The target is prostaglandin E synthase 3, a tetrapod protein of the p23 co-chaperone family.

Target sequence: LFRQHARTLWYDRPKYVFMEFCVEDSTDVHVLIEDHRIVFSCKNADGVELYNEIEFYAKVNSKDSQDKRSCRSITCFVRKWKEKVAWPRLTKEDIKPVWLSVDFDNWRDWEGDEEMELAHVEHYAELLKKVSTKKPPPAMDDLDDDSDS

The binder is an antibody Fv that starts as: VH: DVQLQESGPSLVKPSQTLSLTCSVTGDSISSNGWSWIRKFPGNRLEYMGYVNSKGVIFYNPSLKSRISITRDTSKNQYYLDLNSVTTEDTATYYCANFGLDYWGQGTLVTVSA VL: DIVLTQSPATLSVTPGNSVSLSCRASQSVQDRLHWYQQKSHESPRLLIKAASERVSGIPSRFSGSGSGTDFTLSINSVETEDFGMYFCQQRFTDLQTFGGGTKLEIK

In silico complex, binder last:
Amino acid sequence: LFRQHARTLWYDRPKYVFMEFCVEDSTDVHVLIEDHRIVFSCKNADGVELYNEIEFYAKVNSKDSQDKRSCRSITCFVRKWKEKVAWPRLTKEDIKPVWLSVDFDNWRDWEGDEEMELAHVEHYAELLKKVSTKKPPPAMDDLDDDSDS
Amino acid sequence: DVQLQESGPSLVKPSQTLSLTCSVTGDSISSNGWSWIRKFPGNRLEYMGYVNSKGVIFYNPSLKSRISITRDTSKNQYYLDLNSVTTEDTATYYCANFGLDYWGQGTLVTVSA
Amino acid sequence: DIVLTQSPATLSVTPGNSVSLSCRASQSVQDRLHWYQQKSHESPRLLIKAASERVSGIPSRFSGSGSGTDFTLSINSVETEDFGMYFCQQRFTDLQTFGGGTKLEIK
């Protein structure tokens, strides 16, 4: 039986989904990122237990995901399994919890692969033949495509 | 530079549908999210809703039964429809981008018999 | 809904003096609070984002401070071009809300 939820903000980028659990001065923080869900719990500054569980819209790479704590919040960097596909929502089901909102301050529009793929598939294929590269390190605003460098 | 321009009727009768168009230049509407905001007489601002770059919609719950936001990417326009208007819907209507750092000039819509 | 209460409703000032405008949220919005200026017959103009980050092109006499529920917009040495309406706005929730505004007018 769960008591309360932390307000949660989210946005996505081509390679990552970013989540912020907005709890100031938290204690007993536990973050579990699995390929299809995330579980978060903590105590807030008043000692109230907070618990959130979210099934993701799509599969993520839990081994390549991480969380970072600050005095203001807990931020999660969730690596998408399928890159460059924009998520229409964070959740698997089209049911939005009242405690979950888009992170409007960090929202940046980007075009998904559907439009880019149609326009530039031959171009990117040619670049892939010339250069190869490994997956870039996680970053908040990583728009660098694996264009085979 | 991104520019937004509202267009539509300046006078609408009660019980009819208020329909506005926002024309966007300098950016593709499919690469950004877009909002409608209105300002009532007396300087009260109300966020009406948005459509994000993927076509996902949010509506202010107070308007949810009456509001529709749609877009036409081929015309680079997005639209506001507000059904069953009353005199309380008299306001200046603004279109804006998702970040609210680019706004249209606003269009006054008066609802009266 | 998160209610934002701005005070004072009207603030009369002689150019050259400094002023502070208050915005209080009904619950914490952390630093997700923004300030807008709207002059007569113009669209709102974003001044400060995320409580304290001045937008590019905004004069340095404007500054923002606060977090949580209590926020302040400060204008040092008010100029005649600064008169108009000022609104705060929270973007912590999907239903973004605005304060009722403060009218800054010449004394």
């Amino acid at each position: 039986l769960f008591r309360q939820h932390a307000r949660t903000l989210w946005y996505d980028r081509p390679k990552y989904v970013f989540m912020e659990f907005c709890v100031e001065d938290s204690t007993d923080v536990h973050v579990l990122i699995e390929d299809h869900r995330i579980v978060f719990s903590c105590k807030n500054a008043d000692g109230v237990e907070l618990y959130n569980e979210i099934e993701f819209y799509a599969k993520v790479n839990s081994k390549d995901s991480q969380d970072k704590r600050s005095c203001r919040s807990i931020t999660c960097f969730v690596r998408k399994w399928k890159e460059k596909v924009a998520w229409p929502r964070l959740t698997k089901e089209d049911i939005k919890p009242v405690w979950l909102s888009v992170d409007f301050d960090n929202w940046r529009d980007w075009e998904g692969d559907e439009e880019m793929e149609l326009a530039h598939v031959e171009h990117y294929a040619e670049l892939l033949k010339k250069v190869s590269t490994k997956k870039p390190p996680p970053a908040m605003d990583d728009l660098d495509d694996d264009s085979d460098s | 530079d991104v520019q937004l321009q509202e267009s539509g009727p300046s006078l609408v009768k009660p019980s009819q549908t208020l329909s506005l168009t926002c024309s966007v230049t300098g950016d593709s509407i499919s690469s950004n999210g877009w909002s409608w905001i209105r300002k009532f007489p007396g300087n009260r601002l109300e966020y009406m809703g948005y459509v994000n770059s993927k076509g996902v919609i949010f509506y202010n719950p107070s308007l949810k039964s009456r509001i529709s936001i749609t877009r036409d990417t081929s015309k680079n326009q997005y639209y506001l429809d507000l059904n069953s208007v009353t005199t309380e819907d008299t306001a200046t209507y603004y279109c804006a981008n998702f970040g609210l750092d680019y706004w249209g000039q606003g269009t006054l819509v008066t609802v009266s018999a | 809904d998160i209610v934002l209460t701005q005070s004072p409703a009207t603030l009369s000032v002689t150019p050259g003096n400094s002023v502070s405008l208050s915005c209080r949220a009904s619950q914490s919005v952390q630093d997700r609070l923004h300030w807008y200026q709207q002059k007569s017959h113009e669209s709102p103009r974003l001044l400060i984002k995320a409580a304290s980050e001045r937008v590019s092109g905004i004069p340095s006499r404007f500054s923002g401070s606060g977090s949580g529920t209590d926020f302040t917009l400060s204008i040092n040495s008010v100029e005649t071009e600064d008169f108009g309406m000022y609104f705060c706005q929270q973007r912590f929730t999907d239903l973004q809300t605005f304060g009722g505004g403060t009218k800054l007018e010449i004394k």

The site centers on the target's aromatic F104 and W107, with acidic E20, D103, D105, D109 and E111 around them. It also takes in a small nonpolar patch at L9 and C22 and the basic R7, R72 and K96. Binder residues always carry VH or VL, and unprefixed residues belong to the target. Numbering runs sequentially along each chain and follows no antibody scheme. Every structure, gain, loss and tie described here is computed rather than measured.

At the start, VH Y50, VH F98 and VL R91 gather around F104, while VL F92 covers the nonpolar patch. VL R32 and VL D94 pair with opposite charges on the target. Each variant is built on the running best, initially this design.

VH K54->G removes a CDR-H2 lysine that only grazes A86, W110 and E111. With this edit on the binder, predicted binding is flat against the running best. The glycine brushes P88, VH S53 loses its hold on D109, and VH D27 comes near that like charge, while VL Q96 gains contact with F104. The lysine seems to contribute little here, or the shifts cancel. The edit is not kept.

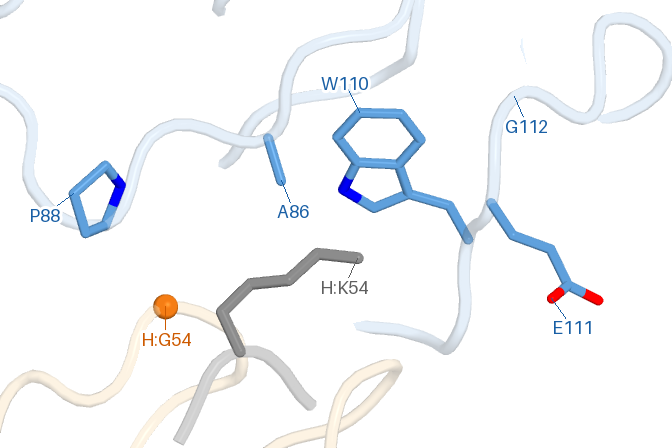
VH K54->G near A86, P88 and E111, with the old side chain gray, the new one orange and target residues blue. These views use one predicted model apiece and draw its polar contacts as dashes; the description keeps to bonds found in a majority of the models.

VL Q30->M replaces a CDR-L1 glutamine that rests against C22 and R72 and hydrogen-bonds to the R72 backbone. In silico, the variant's affinity improves over the running best. Methionine keeps both neighbors and gives up the hydrogen bond. A nonpolar side chain probably suits the surface at C22 and costs less to take out of water than an amide. The edit is carried forward.

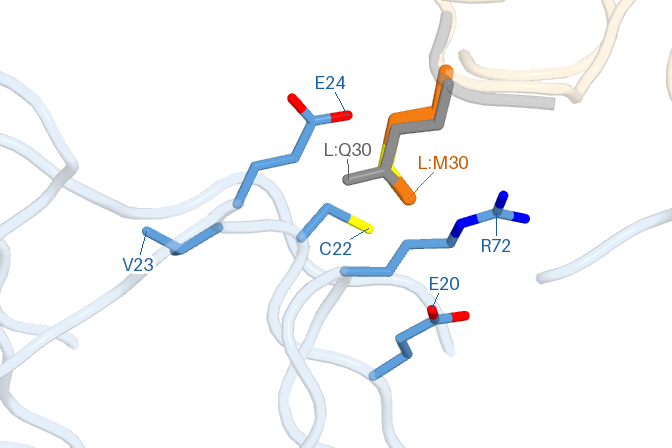
VL Q30->M beside C22 and R72.

VH F98->I and VL T93->N change the CDR-H3 ring lying against F104 and W107 and a CDR-L3 threonine that now only skims R7, S101 and F104. With these edits, the binder is expected to bind less tightly, and neither is kept. Both new residues meet the same partners as before, so the contacts do not explain the drop. Isoleucine may fill the space between aromatics less well, but its effect is not isolated.

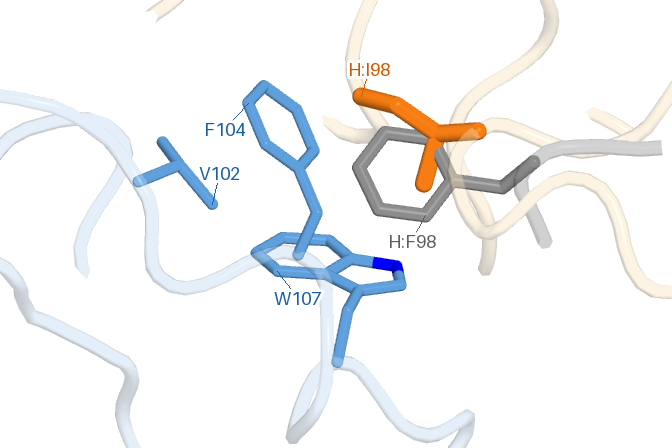
VH F98->I with V102, F104 and W107.

VL R91->K, VL T93->L and VL Q96->L all fall in CDR-L3. The arginine presses on F104, the glutamine grazes it, and the threonine lies loosely by R7, S101 and F104. For the binder carrying them, the modelled association is disfavored relative to the running best. VL K91 and VL L96 both contact F104 and VL L93 meets R7, but VL M30 leaves R72. The added nonpolar contact apparently fails to repay what is lost, and the set is dropped.

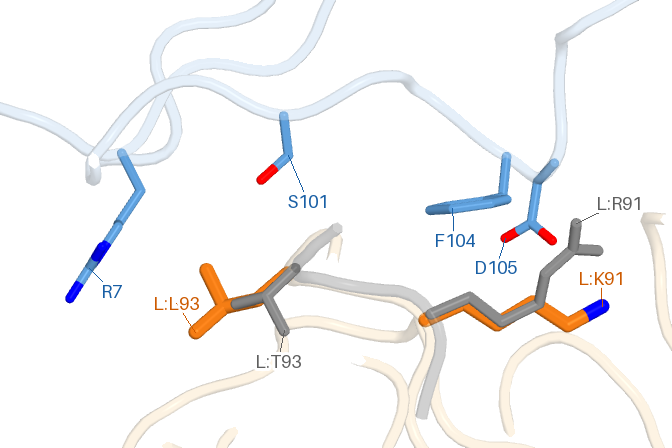
VL R91->K and VL T93->L near R7, F104 and D105.

VH G33->K adds a side chain in CDR-H1 where glycine only just reaches D109. Computed binding is down against the running best, so glycine stays. The lysine settles against W107 without forming a salt bridge, and VH Y50 comes off F104. Bulk here may disturb the neighboring aromatic packing.

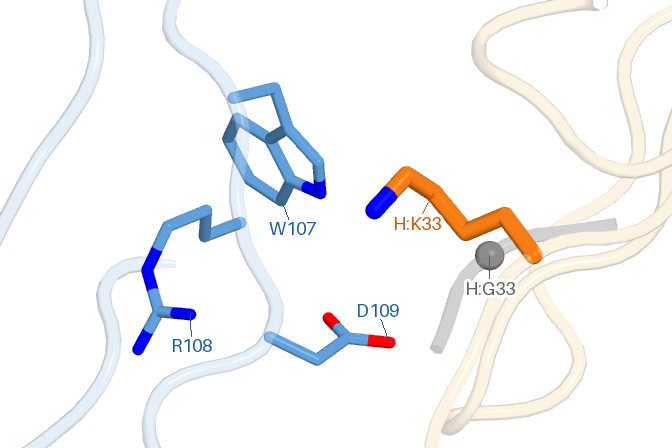
VH G33->K beside W107, R108 and D109.

VH S53->N, VH K54->L and VL R91->S replace a serine hydrogen-bonded to D109, a lysine now resting on A86, and the arginine against F104. The variant's modelled affinity declines relative to the running best, which stands. VH N53 keeps the D109 bond and adds W107, VH L54 covers A86 and P88, and VL S91 contacts F104 while bonding to D105. These richer contacts do not explain the decline. Removing two positive charges from a binder facing an acidic surface might.

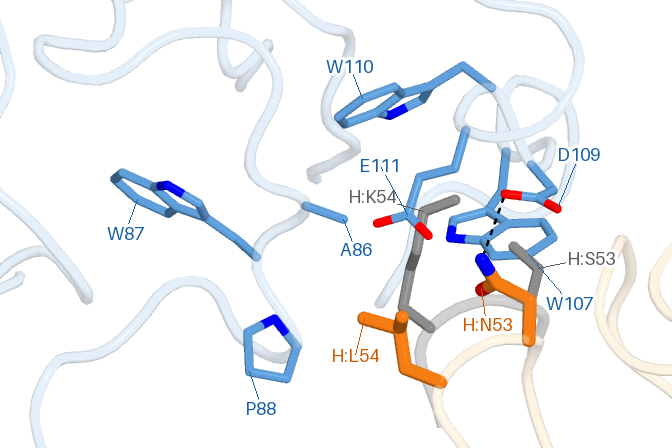
VH K54->L and VH S53->N with A86, P88, W107 and D109.

VH G33->Q, VH S53->K and VL R91->N alter the glycine near D109, the serine bonded to it, and the arginine on F104. The binder is expected to hold the target less tightly, and the edits are discarded. VH Q33 reaches W107, VH K53 forms salt bridges with D109 and E111, and VL N91 stays on F104 and bonds to D105. VH K54 meanwhile leaves A86. Filling the glycine's space or losing the arginine may outweigh the new charge pairs.

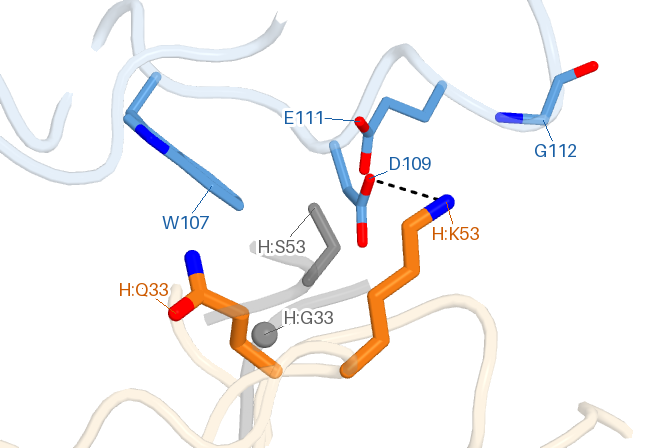
VH S53->K and VH G33->Q near W107, D109 and E111.

VH F98->L and VL F92->L exchange two rings, the first against F104 and W107 and the second across R7, L9 and C22. For this binder, predicted association is disfavored relative to the running best, so both rings remain. VH L98 keeps its partners, whereas VL L92 holds R7 and L9 but no longer reaches C22. Leucine probably covers less surface than phenylalanine, though either edit could be responsible.

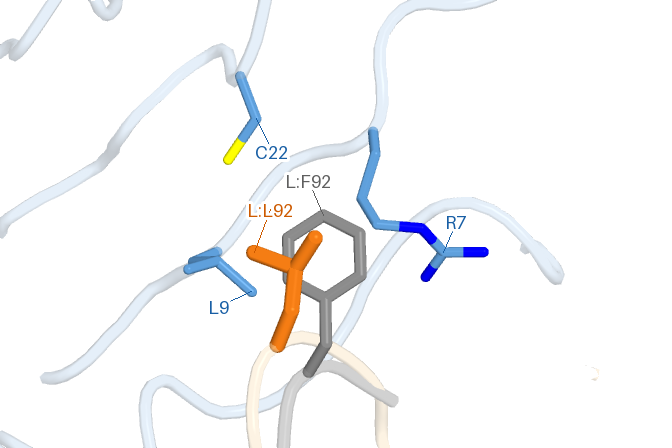
VL F92->L with R7, L9 and C22.

VL R91->M changes only the arginine that lies against F104. With it on the binder, predicted binding is down, and the running best is unchanged. Methionine still contacts F104, and VH F98 gains V102. This suggests that arginine supplies more than packing, plausibly a charged group with the reach and shape to suit nearby D105. That would also fit the earlier variants with lysine, serine or asparagine here.

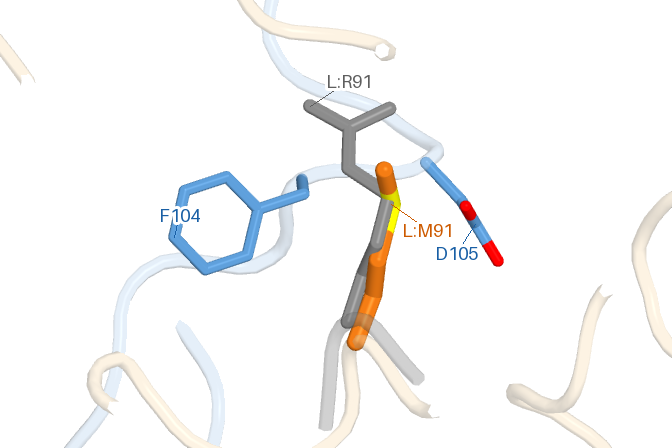
VL R91->M beside F104 and D105.

VH S53->K, VL D31->Y and VL F92->M replace the serine bonded to D109, an aspartate salt-bridged to R72, and the ring over R7, L9 and C22. In silico, affinity falls below that of the running best, and nothing is carried forward. VH K53 lies along D109 and E111, bonding to the E111 backbone. VL Y31 trades the salt bridge for packing against R72 and a hydrogen bond to E20, while VL M92 loses L9. The lost charge pair and thinner cover of the patch are both possible causes.

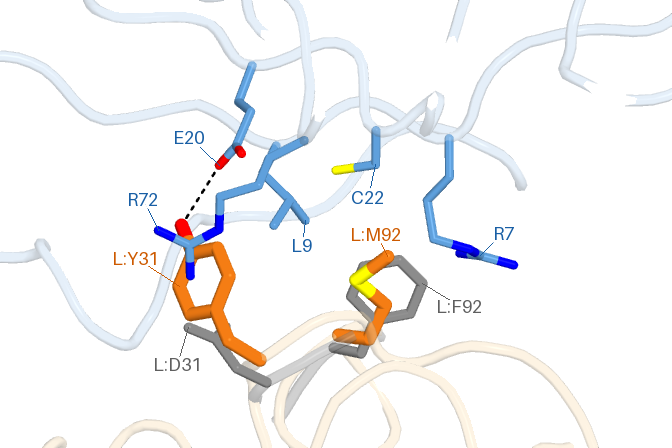
VL F92->M and VL D31->Y among R7, L9, E20, C22 and R72.

VL R32->L, VL R91->I and VL D94->M make three charged positions nonpolar. VL R32 pairs with E20, D103 and D105, and VL R91 sits on F104. VL D94 pairs with K96 and hydrogen-bonds to S101 and the V102 backbone. With these edits, the binder is expected to bind far less tightly, and they are rejected. The variant cannot be placed reliably on the target, so its contacts are unknown. It has probably lost the polar network that orients VL.

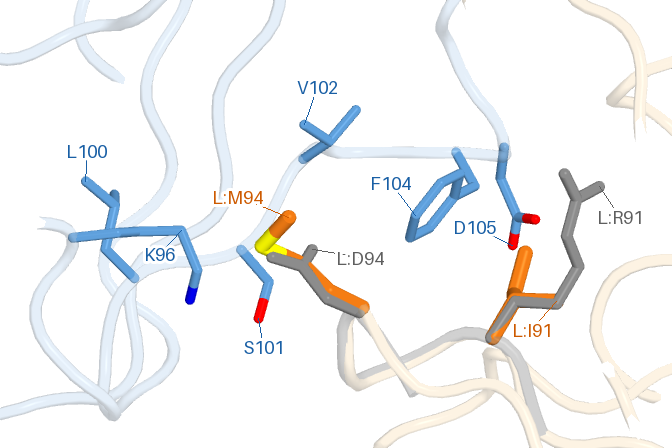
VL D94->M and VL R91->I laid onto the earlier design's pose, near K96, S101, F104 and D105.

VL F92->S and VL D94->E change the ring over R7, L9 and C22 and the aspartate engaging K96, S101 and V102. The modelled association is strongly disfavored relative to the running best, and neither edit survives. VL S92 hydrogen-bonds to R7 but leaves L9 and C22. VL E94 retains the K96 salt bridge and its own backbone bond to S101, yet loses the V102 bond and the packing against S101. New hydrogen bonds elsewhere to R7 and K96 do not compensate. Both nonpolar cover and the acid's length may matter.

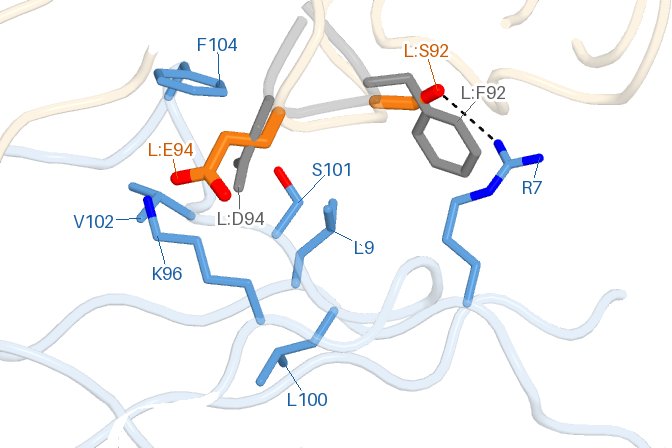
VL D94->E and VL F92->S with R7, L9, K96, S101 and V102.

VH S53->N, VH G99->R and VL E53->T alter the serine bonded to D109 and two residues, in CDR-H3 and CDR-L2, that have no lasting contact with the target. Predicted binding is up against the running best, and all three are carried forward. VH R99 hydrogen-bonds to the backbone of F104, D105 and W107. VH N53 touches W107 instead of D109, and VL T53 stays clear of the target. The arginine is the likeliest contributor, since its guanidinium suits exposed carbonyls at the end of a helix, but no variant tests it alone.

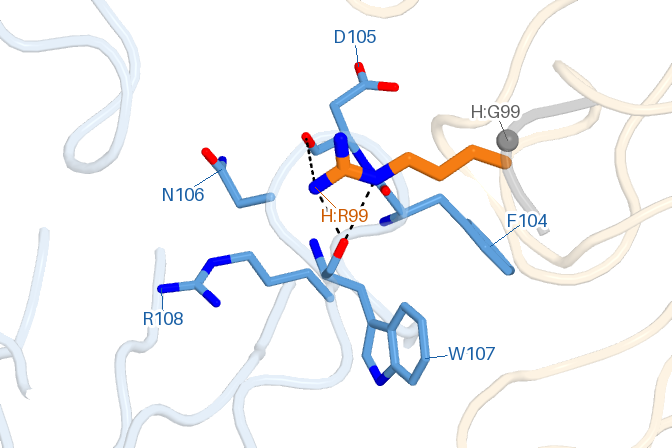
VH G99->R beside the target stretch from F104 to R108.

VH N32->R and VH F58->Y replace an asparagine in light contact with W107 and D109 and a phenylalanine with no consistent target partner. The variant's computed affinity improves over the running best, and both edits are kept. VH R32 lies against D109 and bonds to its backbone, while VH Y58 only brushes K96. Elsewhere, VH K54 meets A86 and VL Q96 meets F104, as VH N53 leaves W107 and VL M30 leaves R72. A long, positive hydrogen-bond donor plausibly suits this acidic loop, though the two edits cannot be separated.

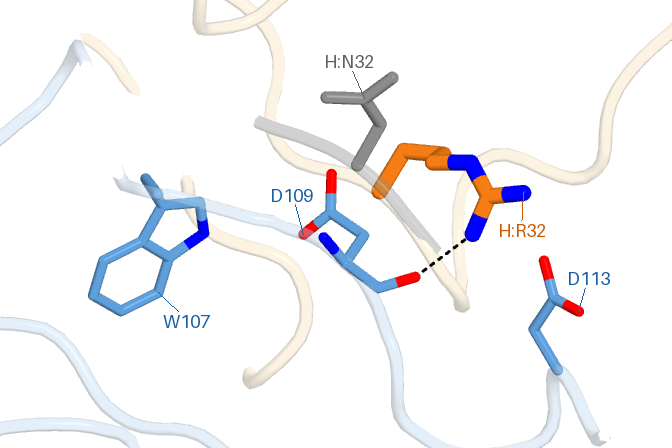
VH N32->R near W107, D109 and D113.

The overall best design combines VH N32->R, VH S53->N, VH F58->Y, VH G99->R, VL Q30->M and VL E53->T. It is predicted to bind far better than the start, with a confidently modelled interface.

Final sequence: VH: DVQLQESGPSLVKPSQTLSLTCSVTGDSISSRGWSWIRKFPGNRLEYMGYVNNKGVIYYNPSLKSRISITRDTSKNQYYLDLNSVTTEDTATYYCANFRLDYWGQGTLVTVSA VL: DIVLTQSPATLSVTPGNSVSLSCRASQSVMDRLHWYQQKSHESPRLLIKAASTRVSGIPSRFSGSGSGTDFTLSINSVETEDFGMYFCQQRFTDLQTFGGGTKLEIK

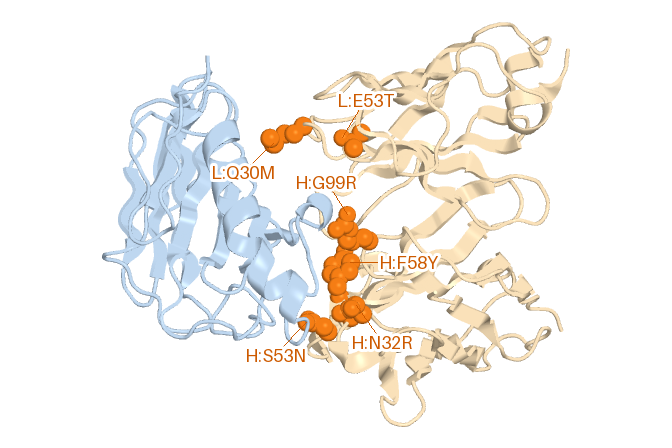
The whole final complex, with the target pale blue, the binder pale orange and side chains that differ from the start as orange spheres.

The predictions favor an aromatic core, with VH Y50 and VH F98 around F104 and W107, and VL F92 over R7, L9 and C22. Nonpolar VL M30 beside C22 is the only gain traced to a single edit. Around that core they favor matched charges: VL R32 facing E20 and D103, the short acid VL D94 at K96, and VL R91, which in the final model lies on F104 and forms a salt bridge with D105. Arginines at VH 32 and VH 99 that reach the backbone of the W107 to D109 loop also appear in the favored designs, although each arrived with other edits.

The predictions argue against bulk at VH G33 and against replacing VL R91. On the evidence of combined edits, they also disfavor shrinking the interface phenylalanines or stripping charge from the VL contacts. Extra contacts alone are a poor guide, because several variants add them and are still predicted to bind less well.